Biochemist: What surface does this antibody Fv cover on our target, a bacterial DUF5679 domain-containing protein?

The target sequence is: MPIQPDNPFTPQAAKRWIKIPQWAQEKILANVFCGKCLGSVPIILEKAEMRDRDLILMGTCNNCGKKICRVVEPE

The starting design is: VH: EVQLVESGGGLVKPGGSLKLSCAASGFEFYIYQMSWVRQTPEKRLEWVAMISQKGDTTYYPDSVKGRFTISRDNAKNTLYLQMSSLRSEDTAMYYCARGFAYVGFFYWGQGTLVTVSA VL: DIQMTQSPASQSASLGESVTITCLASQTVDFALAWYQQKPGKSPQLLIYAAQYLADGVPSRFSGSGSGTKFSFKISSLQAEDFVSYYCQQYGSPSMTFGGGTKLEIK

Predicted complex (target, then binder):
Amino acid sequence: MPIQPDNPFTPQAAKRWIKIPQWAQEKILANVFCGKCLGSVPIILEKAEMRDRDLILMGTCNNCGKKICRVVEPE
Amino acid sequence: EVQLVESGGGLVKPGGSLKLSCAASGFEFYIYQMSWVRQTPEKRLEWVAMISQKGDTTYYPDSVKGRFTISRDNAKNTLYLQMSSLRSEDTAMYYCARGFAYVGFFYWGQGTLVTVSA
Amino acid sequence: DIQMTQSPASQSASLGESVTITCLASQTVDFALAWYQQKPGKSPQLLIYAAQYLADGVPSRFSGSGSGTKFSFKISSLQAEDFVSYYCQQYGSPSMTFGGGTKLEIK
């Protein structure tokens, strides 16, 4: 059972995400590059996971429907 | 500036229905899940509904399940709560709230009062 | 449902003192625990999320700790504006629940 409806985060990704200030979280979700739209778009987040030390946000471009992602590197 | 503004509250008799609205502005509404939270006259807080970003998944506590329906219109940046079979214990201030993945409810509206009495 | 037991229900204290409020969950909520402040006539405001992280704009005299089933919230060096109500809330299950609240009164 999911902890919250539509929770996209693995436990490890969640631990990383909660350390990011809320204002930065908002900017990250609103600004993901879409290769089809050739620009930054908001992401409808579907999954978030860790690859090594990077947080990978994956989802859908609301404008064109293409699967897009954003890498959030450690500070 | 993020704003959430509720409306549609009022006085209603038991068994009646009421539809609340919440107008959202200052953020990309469709990328966030949304909730309704109520506060009783005794000051107890109770979460009463949550809806996914696309509106295809909803959750309710047992106290309102089957009587309340949360919905959203992403084109209008508006969240709704359809309440039916209202009871006196549903009397409360109803708040629209935005929460997302392990952050809690960071933004709340000012609330709309629902009074259920004979 | 996960029941949240918040204590104390009320607390008196003087300016400059510290206070601690506790929430116990009937089942583990891991770290999914928030603390809210509510001033009279206003909606709740998030202070702490994920048990220990300050929400944007919240002064550092507020802090939180705990995981699993036992959580603590502390206000250090109490200011006049802190004598209001506080609530915990678990969001570690689809059926989110709040503690019963703590009213902090100036002595």
């Amino acid at each position: 059972m999911p902890i919250q409806p539509d929770n996209p985060f693995t436990p490890q990704a969640a631990k990383r995400w909660i350390k990011i200030p809320q204002w930065a979280q908002e900017k990250i979700l609103a600004n993901v590059f879409c290769g089809k739209c050739l620009g930054s778009v908001p992401i409808i987040l579907e999954k978030a996971e860790m690859r090594d030390r990077d947080l990978i946000l994956m989802g859908t471009c609301n404008n064109c429907g293409k699967k897009i992602c954003r890498v959030v590197e450690p500070e | 500036e993020v704003q959430l503004v509720e409306s549609g509250g009022g006085l209603v008799k038991p068994g009646g229905s009421l539809k609340l609205s919440c107008a959202a502005s200052g953020f990309e509404f469709y990328i966030y899940q949304m909730s309704w939270v109520r506060q009783t006259p005794e000051k107890r807080l109770e979460w009463v509904a949550m809806i996914s970003q696309k509106g295809d998944t909803t959750y309710y506590p047992d106290s309102v399940k089957g009587r309340f329906t949360i919905s959203r219109d992403n084109a209008k940046n508006t969240l709704y709560l359809q309440m039916s079979s209202l009871r006196s214990e549903d009397t409360a201030m109803y708040y629209c709230a935005r929460g997302f993945a392990y952050v809690g409810f960071f933004y709340w509206g000012q609330g709309t009062l629902v009074t259920v009495s004979a | 449902d996960i029941q949240m037991t918040q204590s104390p229900a009320s607390q008196s204290a003087s300016l400059g003192e510290s206070v601690t409020i506790t929430c116990l969950a009937s089942q583990t909520v891991d770290f999914a625990l928030a603390w809210y402040q509510q001033k009279p006539g206003k909606s709740p405001q998030l202070l702490i999320y994920a048990a220990q992280y300050l929400a944007d704009g919240v002064p550092s005299r507020f802090s939180g700790s705990g995981s699993g089933t036992k959580f603590s919230f502390k206000i250090s060096s109490l200011q006049a504006e802190d004598f209001v109500s506080y609530y915990c809330q678990q969001y570690g299950s689809p059926s989110m629940t709040f503690g019963g609240g703590t009213k902090l009164e100036i002595k």

Structural biologist: It covers the proline-rich N-terminal loop, the helical stretch that follows, and a patch around a short strand. All structures and outcomes here are model predictions, so experiments might disagree. Numbering is sequential along each chain. HC and LC mark the binder's heavy and light chains, and unmarked residues are the target's. Each step is compared with the template, the best design so far.

Biochemist: Is serine in place of LC Tyr53 a gain or a loss for binding?

Structural biologist: A predicted loss. The tyrosine, in CDR-L2, rests against the target's Ile18 and Lys19, and with serine the complex has no reliable arrangement. The ring probably provides nonpolar cover that serine is too short to give. Tyrosine stays.

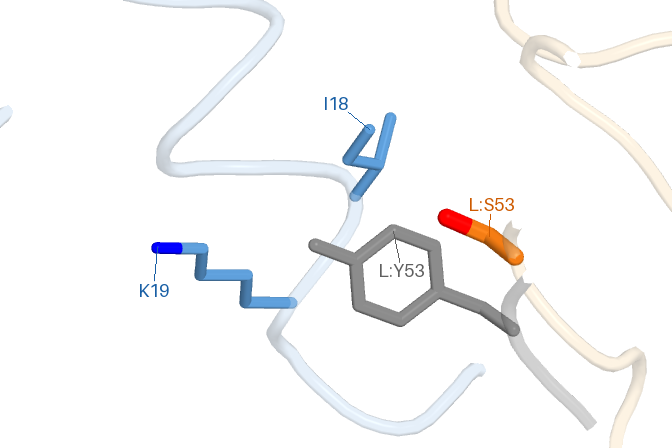
Serine in place of LC Tyr53 near Ile18 and Lys19, with the old side chain gray, the new one orange and target residues blue. Each close-up shows one of several predicted models, with close polar atoms joined by dashes; only those that persist from model to model count as bonds in the text.

Biochemist: Would tyrosine in place of LC Gly92 hurt the binder's grip?

Structural biologist: No, it is predicted to improve it, and this becomes the template. Glycine, in CDR-L3, only grazes Ile3, whereas tyrosine lies against Met1 and Ile3, apparently giving that greasy terminus a surface to settle on. HC Phe100 also gains contact with Trp17, and LC Pro94 with Pro5.

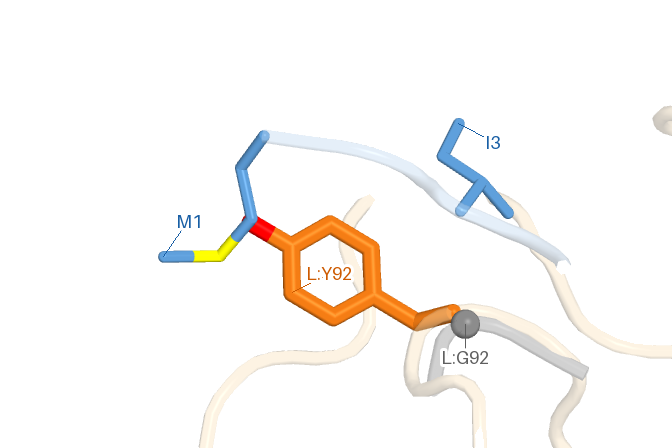
Tyrosine in place of LC Gly92, beside Met1 and Ile3.

Biochemist: With serine in place of HC Phe100, what would you anticipate?

Structural biologist: A steep decline in predicted binding, so phenylalanine stays. This CDR-H3 ring sits among Phe9, Trp17, Leu29 and Leu45, and a small polar group likely leaves that hydrophobic cluster unfilled. The variant's placement is uncertain.

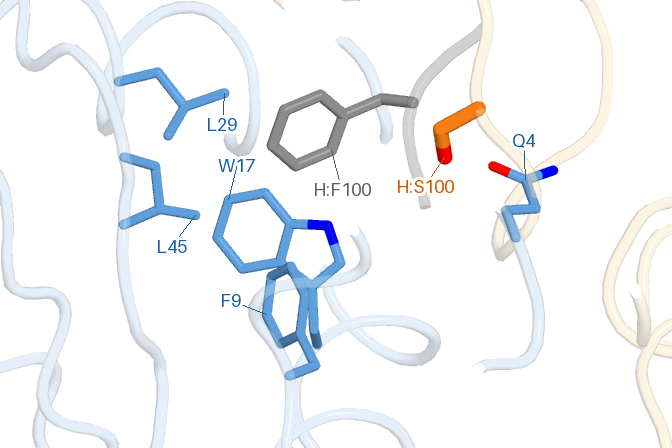
Serine in place of HC Phe100, overlaid on the template's pose, with Phe9, Trp17, Leu29 and Leu45.

Biochemist: Next door, is proline in place of HC Ala101 a gain or a loss?

Structural biologist: A computed gain, which we carry forward. Alanine touches Phe9; proline keeps that contact and adds Pro8, although LC Phe31 loses Lys15. The ring offers more nonpolar surface and may also stiffen CDR-H3.

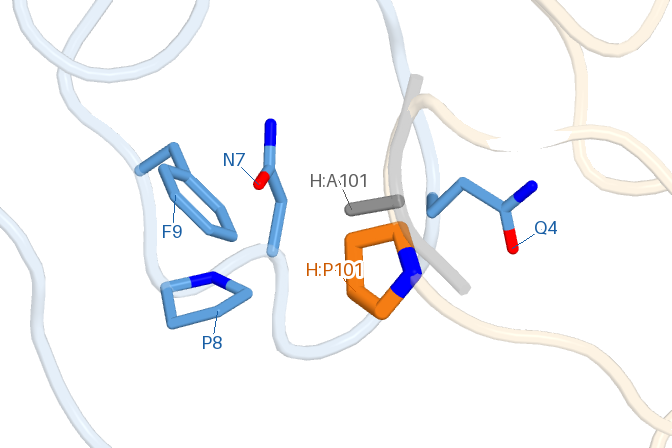
Proline in place of HC Ala101, with Asn7, Pro8 and Phe9.

Biochemist: Would glutamate in place of LC Tyr92 weaken the interaction?

Structural biologist: Yes, severely, according to the prediction. In the current template the tyrosine leans on Pro2 and Ile3, which are presumably poor partners for a carboxylate. No dependable binding pose emerges, and we keep tyrosine.

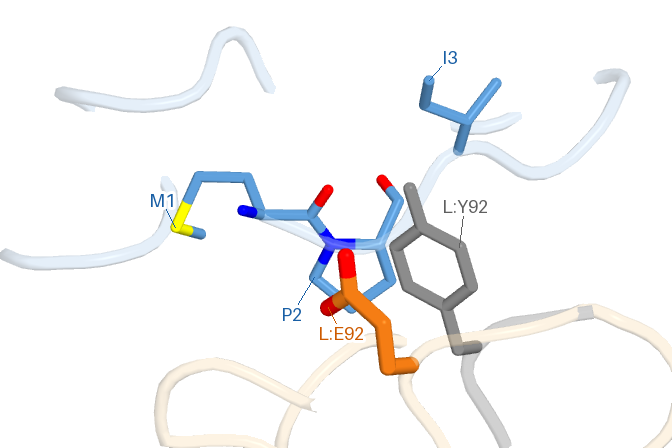
Glutamate in place of LC Tyr92, near Met1, Pro2 and Ile3.

Biochemist: What do you expect from arginine in place of LC Ala55?

Structural biologist: A large drop in modelled binding, so alanine remains. It sits in CDR-L2 and just brushes Gln22, and the arginine variant cannot be placed with confidence. Crowding by the long, charged side chain is possible, but so slight a contact doesn't explain the loss.

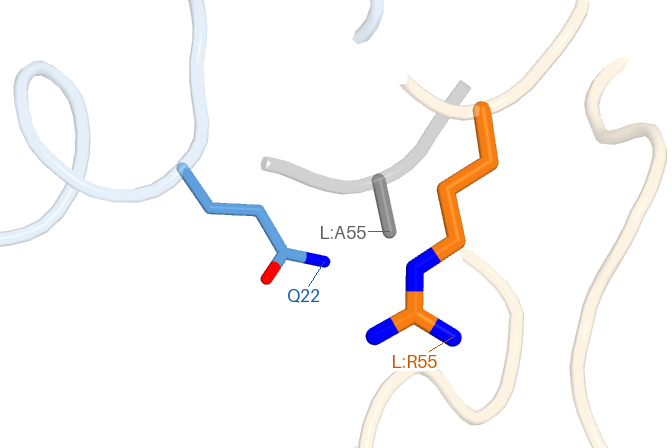
Arginine in place of LC Ala55, near Gln22.

Biochemist: How about alanine in place of LC Phe31: gain or loss?

Structural biologist: A heavy predicted loss, and we discard it. The CDR-L1 ring presses on Ile18, while alanine makes no lasting target contact. HC Pro101 also loses Phe9, and HC Tyr102 loses its packing and hydrogen bond with Asn7, suggesting that the ring helps brace CDR-H3.

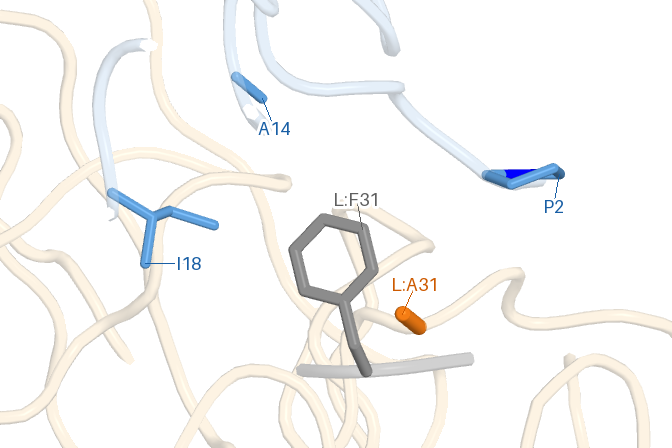
Alanine in place of LC Phe31, with Pro2, Ala14 and Ile18.

Biochemist: Would aspartate in place of LC Tyr92 hurt the grip?

Structural biologist: Yes, the model has it much weaker. The contacts with Pro2 and Ile3 disappear with nothing steady replacing them, and LC Pro94 loses Pro5. Like glutamate, aspartate seems ill-suited to this nonpolar patch. The template is unchanged.

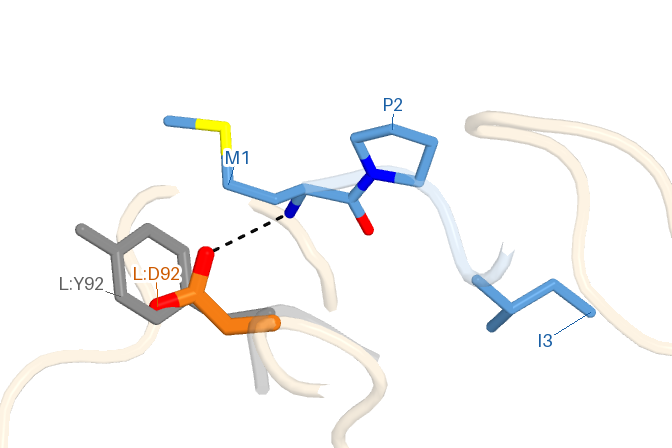
Aspartate in place of LC Tyr92, near Met1, Pro2 and Ile3.

Biochemist: And what would you anticipate from asparagine in place of LC Tyr92?

Structural biologist: A sharp predicted decline, so tyrosine stays. Asparagine only skims Ile3 and Gln4. Since it is neutral, charge alone cannot account for the results here; the likelier common cause is losing the broad ring against Pro2 and Ile3.

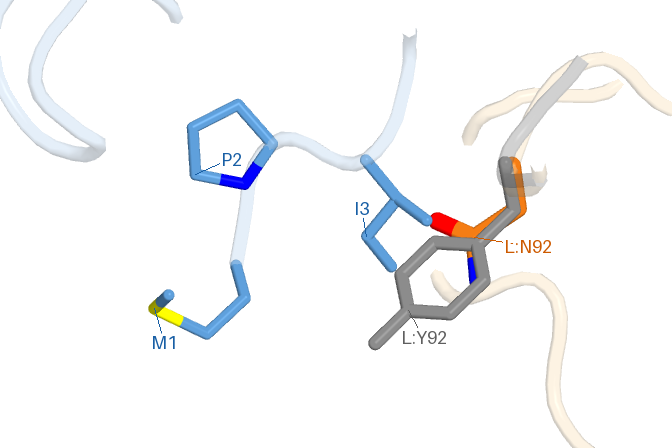
Asparagine in place of LC Tyr92, near Met1, Pro2 and Ile3.

Biochemist: The next step combines lysine in place of HC Glu28, leucine in place of HC Ile31, methionine in place of LC Tyr53 and aspartate in place of LC Tyr91. Gain or loss?

Structural biologist: A major computed loss, and none is kept. In CDR-H1, both new residues give up Pro42: the lysine grazes Glu26, and the leucine retains only Leu29. Neither light-chain replacement holds the target steadily, so position 53 loses Ile18 and Lys19, and position 91 its faint touch on Ile3 and Gln4.

The binder shifts, forming hydrogen bonds from HC Tyr32 to Glu26 and HC Arg98 to Gln22, but HC Phe100 leaves Leu29 and Leu45, and HC Tyr30 leaves Ile44. The new bonds apparently cannot offset the lost packing, though no single mutation can be blamed.

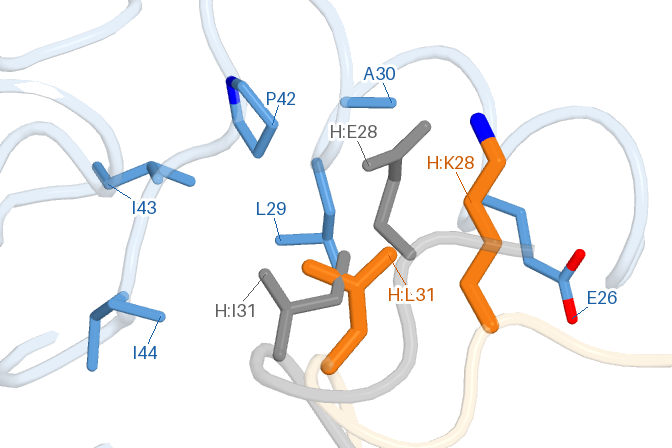
Leucine in place of HC Ile31 and lysine in place of HC Glu28, with Glu26, Leu29 and Pro42.

Biochemist: With HC Pro101 now present, would serine in place of HC Phe100 hurt?

Structural biologist: Yes, predicted binding again falls steeply, with no trustworthy pose. The neighboring proline does not seem to substitute for a ring against Phe9, Trp17, Leu29 and Leu45. We keep phenylalanine.

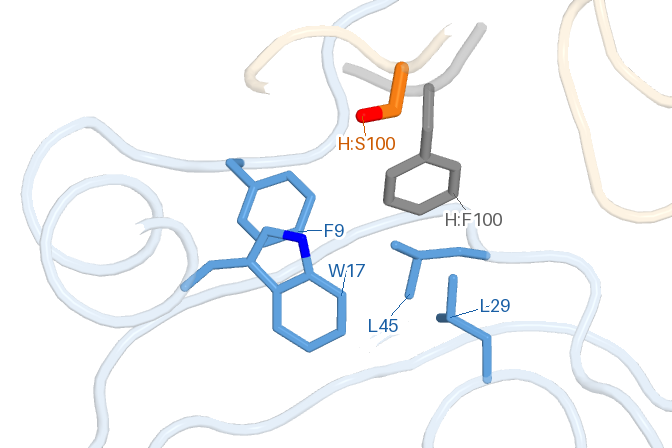
Serine in place of HC Phe100, among Phe9, Trp17, Leu29 and Leu45.

Biochemist: What would you expect from arginine in place of HC Ile31, together with aspartate in place of LC Tyr49, serine in place of LC Tyr53 and glycine in place of LC Ala55?

Structural biologist: A large predicted decline, so the template stands. The isoleucine contacts Leu29 and Pro42. LC Tyr49, a framework residue, lies against Ile18 and Gln22, hydrogen bonding to the former's backbone and to the latter. LC Tyr53 covers Ile18 and Lys19, and the alanine grazes Gln22. The variant's pose is too uncertain to assign new contacts. Stripping away nonpolar surface is a plausible cause, but only the serine has been seen to hurt alone.

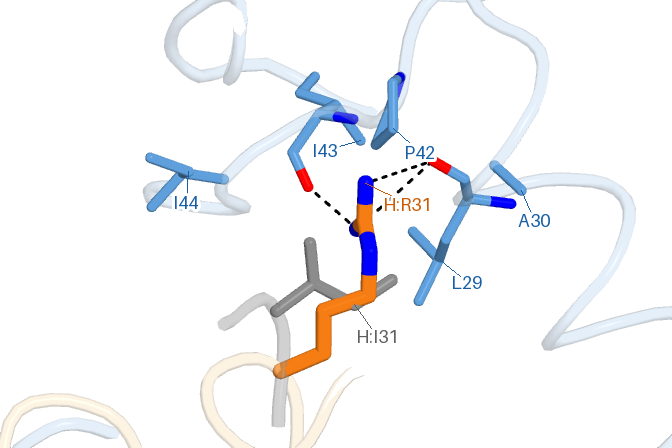
Arginine in place of HC Ile31, with Leu29, Pro42 and Ile44.

Biochemist: Is leucine in place of HC Tyr102 a gain or a loss?

Structural biologist: A predicted gain, and our new template. The CDR-H3 tyrosine hydrogen bonds to Asn7 and contacts Phe9, Ala14 and Ile18. Leucine gives up Asn7, keeps the others and adds Pro2 and Trp17, so a branched hydrophobe seems to fit this pocket better. Nearby bonds rearrange too: HC Tyr107 gains Gln22, while LC Tyr49 trades Gln22 for the Ile20 backbone.

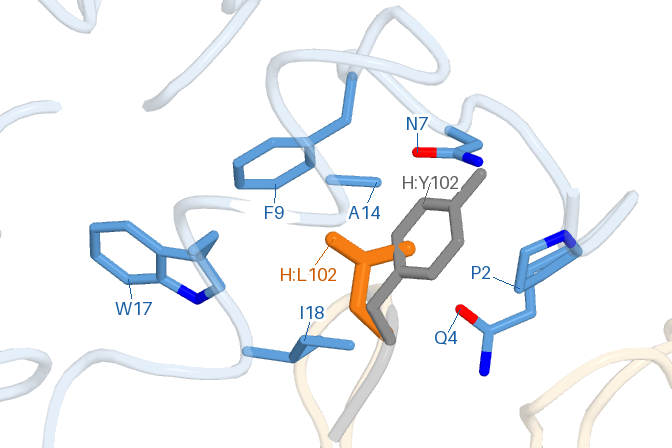
Leucine in place of HC Tyr102, with Pro2, Asn7, Phe9, Ala14, Trp17 and Ile18.

Biochemist: Would glycine in place of HC Tyr30 loosen the grip?

Structural biologist: No, modelled binding holds about steady, and the template is retained. The CDR-H1 tyrosine meets Pro42, Ile44 and Asn62, whereas glycine merely skims Ile44 and Asn62. HC Ile31 picks up Asn62, which may compensate. This ring appears dispensable.

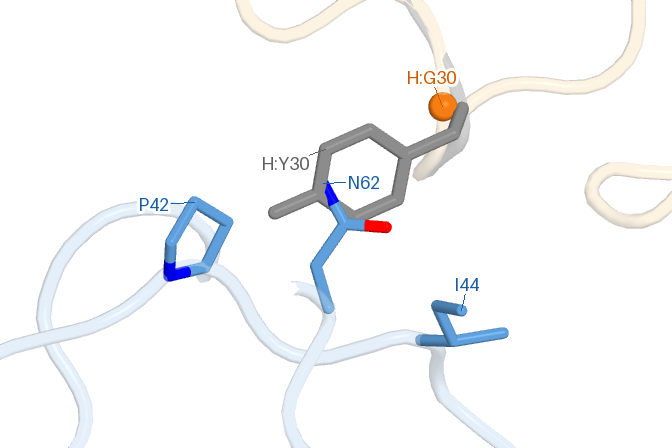
Glycine in place of HC Tyr30, with Pro42, Ile44 and Asn62.

Biochemist: What do you anticipate from proline in place of HC Glu28, serine in place of HC Tyr30, valine in place of LC Pro94 and tyrosine in place of LC Met96?

Structural biologist: A predicted improvement, and all four enter the template. The new proline keeps the contact with Pro42, and serine swaps the ring's packing for a hydrogen bond to Asn62. In CDR-L3, valine loses a faint touch on Ile3 and Pro5, while tyrosine packs and hydrogen bonds with Gln4, where methionine had no stable contact. HC Ile31 also gains Asn62, and LC Ser93 gains Ile3. The added contacts may help, but the credit belongs to the set.

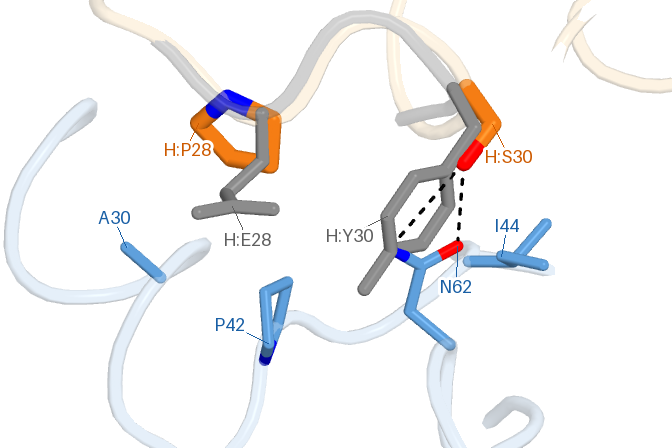
Serine in place of HC Tyr30 and proline in place of HC Glu28, with Pro42, Ile44 and Asn62.

Biochemist: Is tyrosine in place of HC Phe106 a gain or a loss?

Structural biologist: Seemingly neither; the prediction is a wash, so phenylalanine stays. Either CDR-H3 ring rests on Gln22, and the hydroxyl finds no target partner. Neighboring HC Tyr107 loses its bond to Gln22 and its packing against Glu26, at no evident net cost.

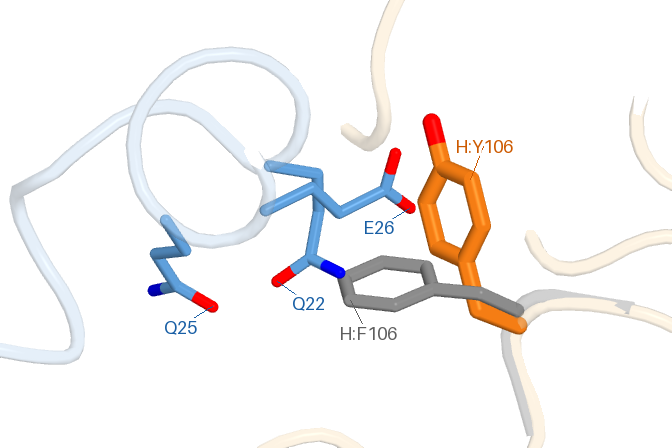
Tyrosine in place of HC Phe106, with Gln22, Gln25 and Glu26.

Biochemist: Would phenylalanine in place of LC Tyr96 hurt?

Structural biologist: No, binding is expected to hold, though we stay with tyrosine. The ring still meets Gln4 without the hydrogen bond, and HC Tyr59 gains a bond to Asp6. The hydroxyl therefore looks optional.

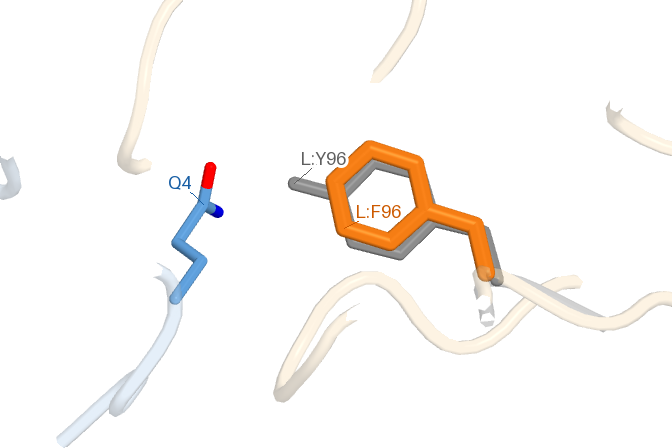
Phenylalanine in place of LC Tyr96, beside Gln4.

Biochemist: And what would you expect from phenylalanine in place of HC Pro28?

Structural biologist: Essentially no predicted change, so proline remains. Phenylalanine keeps Pro42 and adds Ala30, while HC Tyr107 loses its packing against Glu26. Extra bulk seems to buy little here.

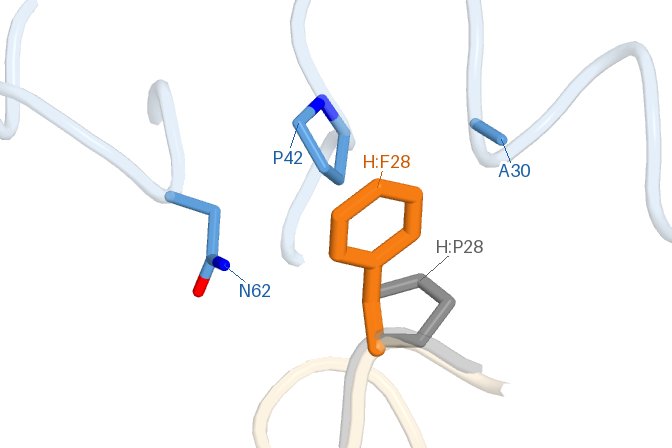
Phenylalanine in place of HC Pro28, with Ala30, Pro42 and Asn62.

Biochemist: Which design comes out best overall?

Structural biologist: The template carrying HC Pro28, Ser30, Pro101 and Leu102 with LC Tyr92, Val94 and Tyr96. Its predicted binding is far better than the starting design's, and its interface is modelled confidently.

Its sequence is: VH: EVQLVESGGGLVKPGGSLKLSCAASGFPFSIYQMSWVRQTPEKRLEWVAMISQKGDTTYYPDSVKGRFTISRDNAKNTLYLQMSSLRSEDTAMYYCARGFPLVGFFYWGQGTLVTVSA VL: DIQMTQSPASQSASLGESVTITCLASQTVDFALAWYQQKPGKSPQLLIYAAQYLADGVPSRFSGSGSGTKFSFKISSLQAEDFVSYYCQQYYSVSYTFGGGTKLEIK

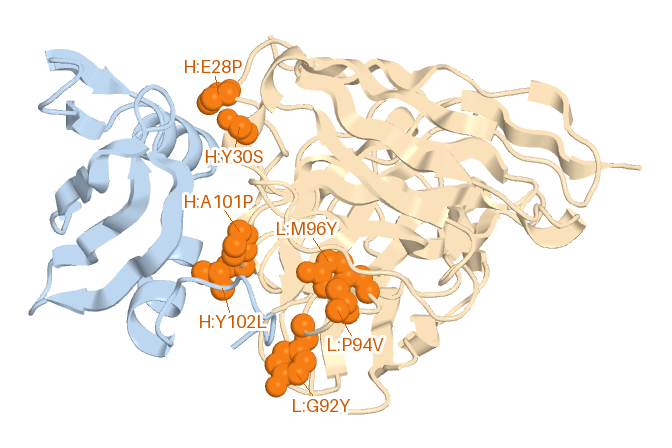
The whole final complex, with the target pale blue, the binder pale orange and side chains that differ from the start as orange spheres.

Biochemist: So what does this target want from a binder?

Structural biologist: The predictions favor well-fitted nonpolar surface. CDR-H3 does best with an aromatic ring at HC 100 against Phe9, Trp17, Leu29 and Leu45, proline at HC 101 against Pro8 and Phe9, and leucine at HC 102 between the N-terminal loop and helix. Rings at LC 31 and LC 53 should cover Ile18, and tyrosine at LC 92 should cover Met1 through Ile3.

The model also shows salt bridges from HC Arg98 to Glu26 and HC Lys54 to Glu46, though no step tests them. HC 28 and HC 30 look tolerant, and either phenylalanine or tyrosine serves at HC 106 and LC 96. The predictions argue against arginine at LC 55, acids or asparagine at LC 92, and shrinking the rings at HC 100, LC 31 or LC 53.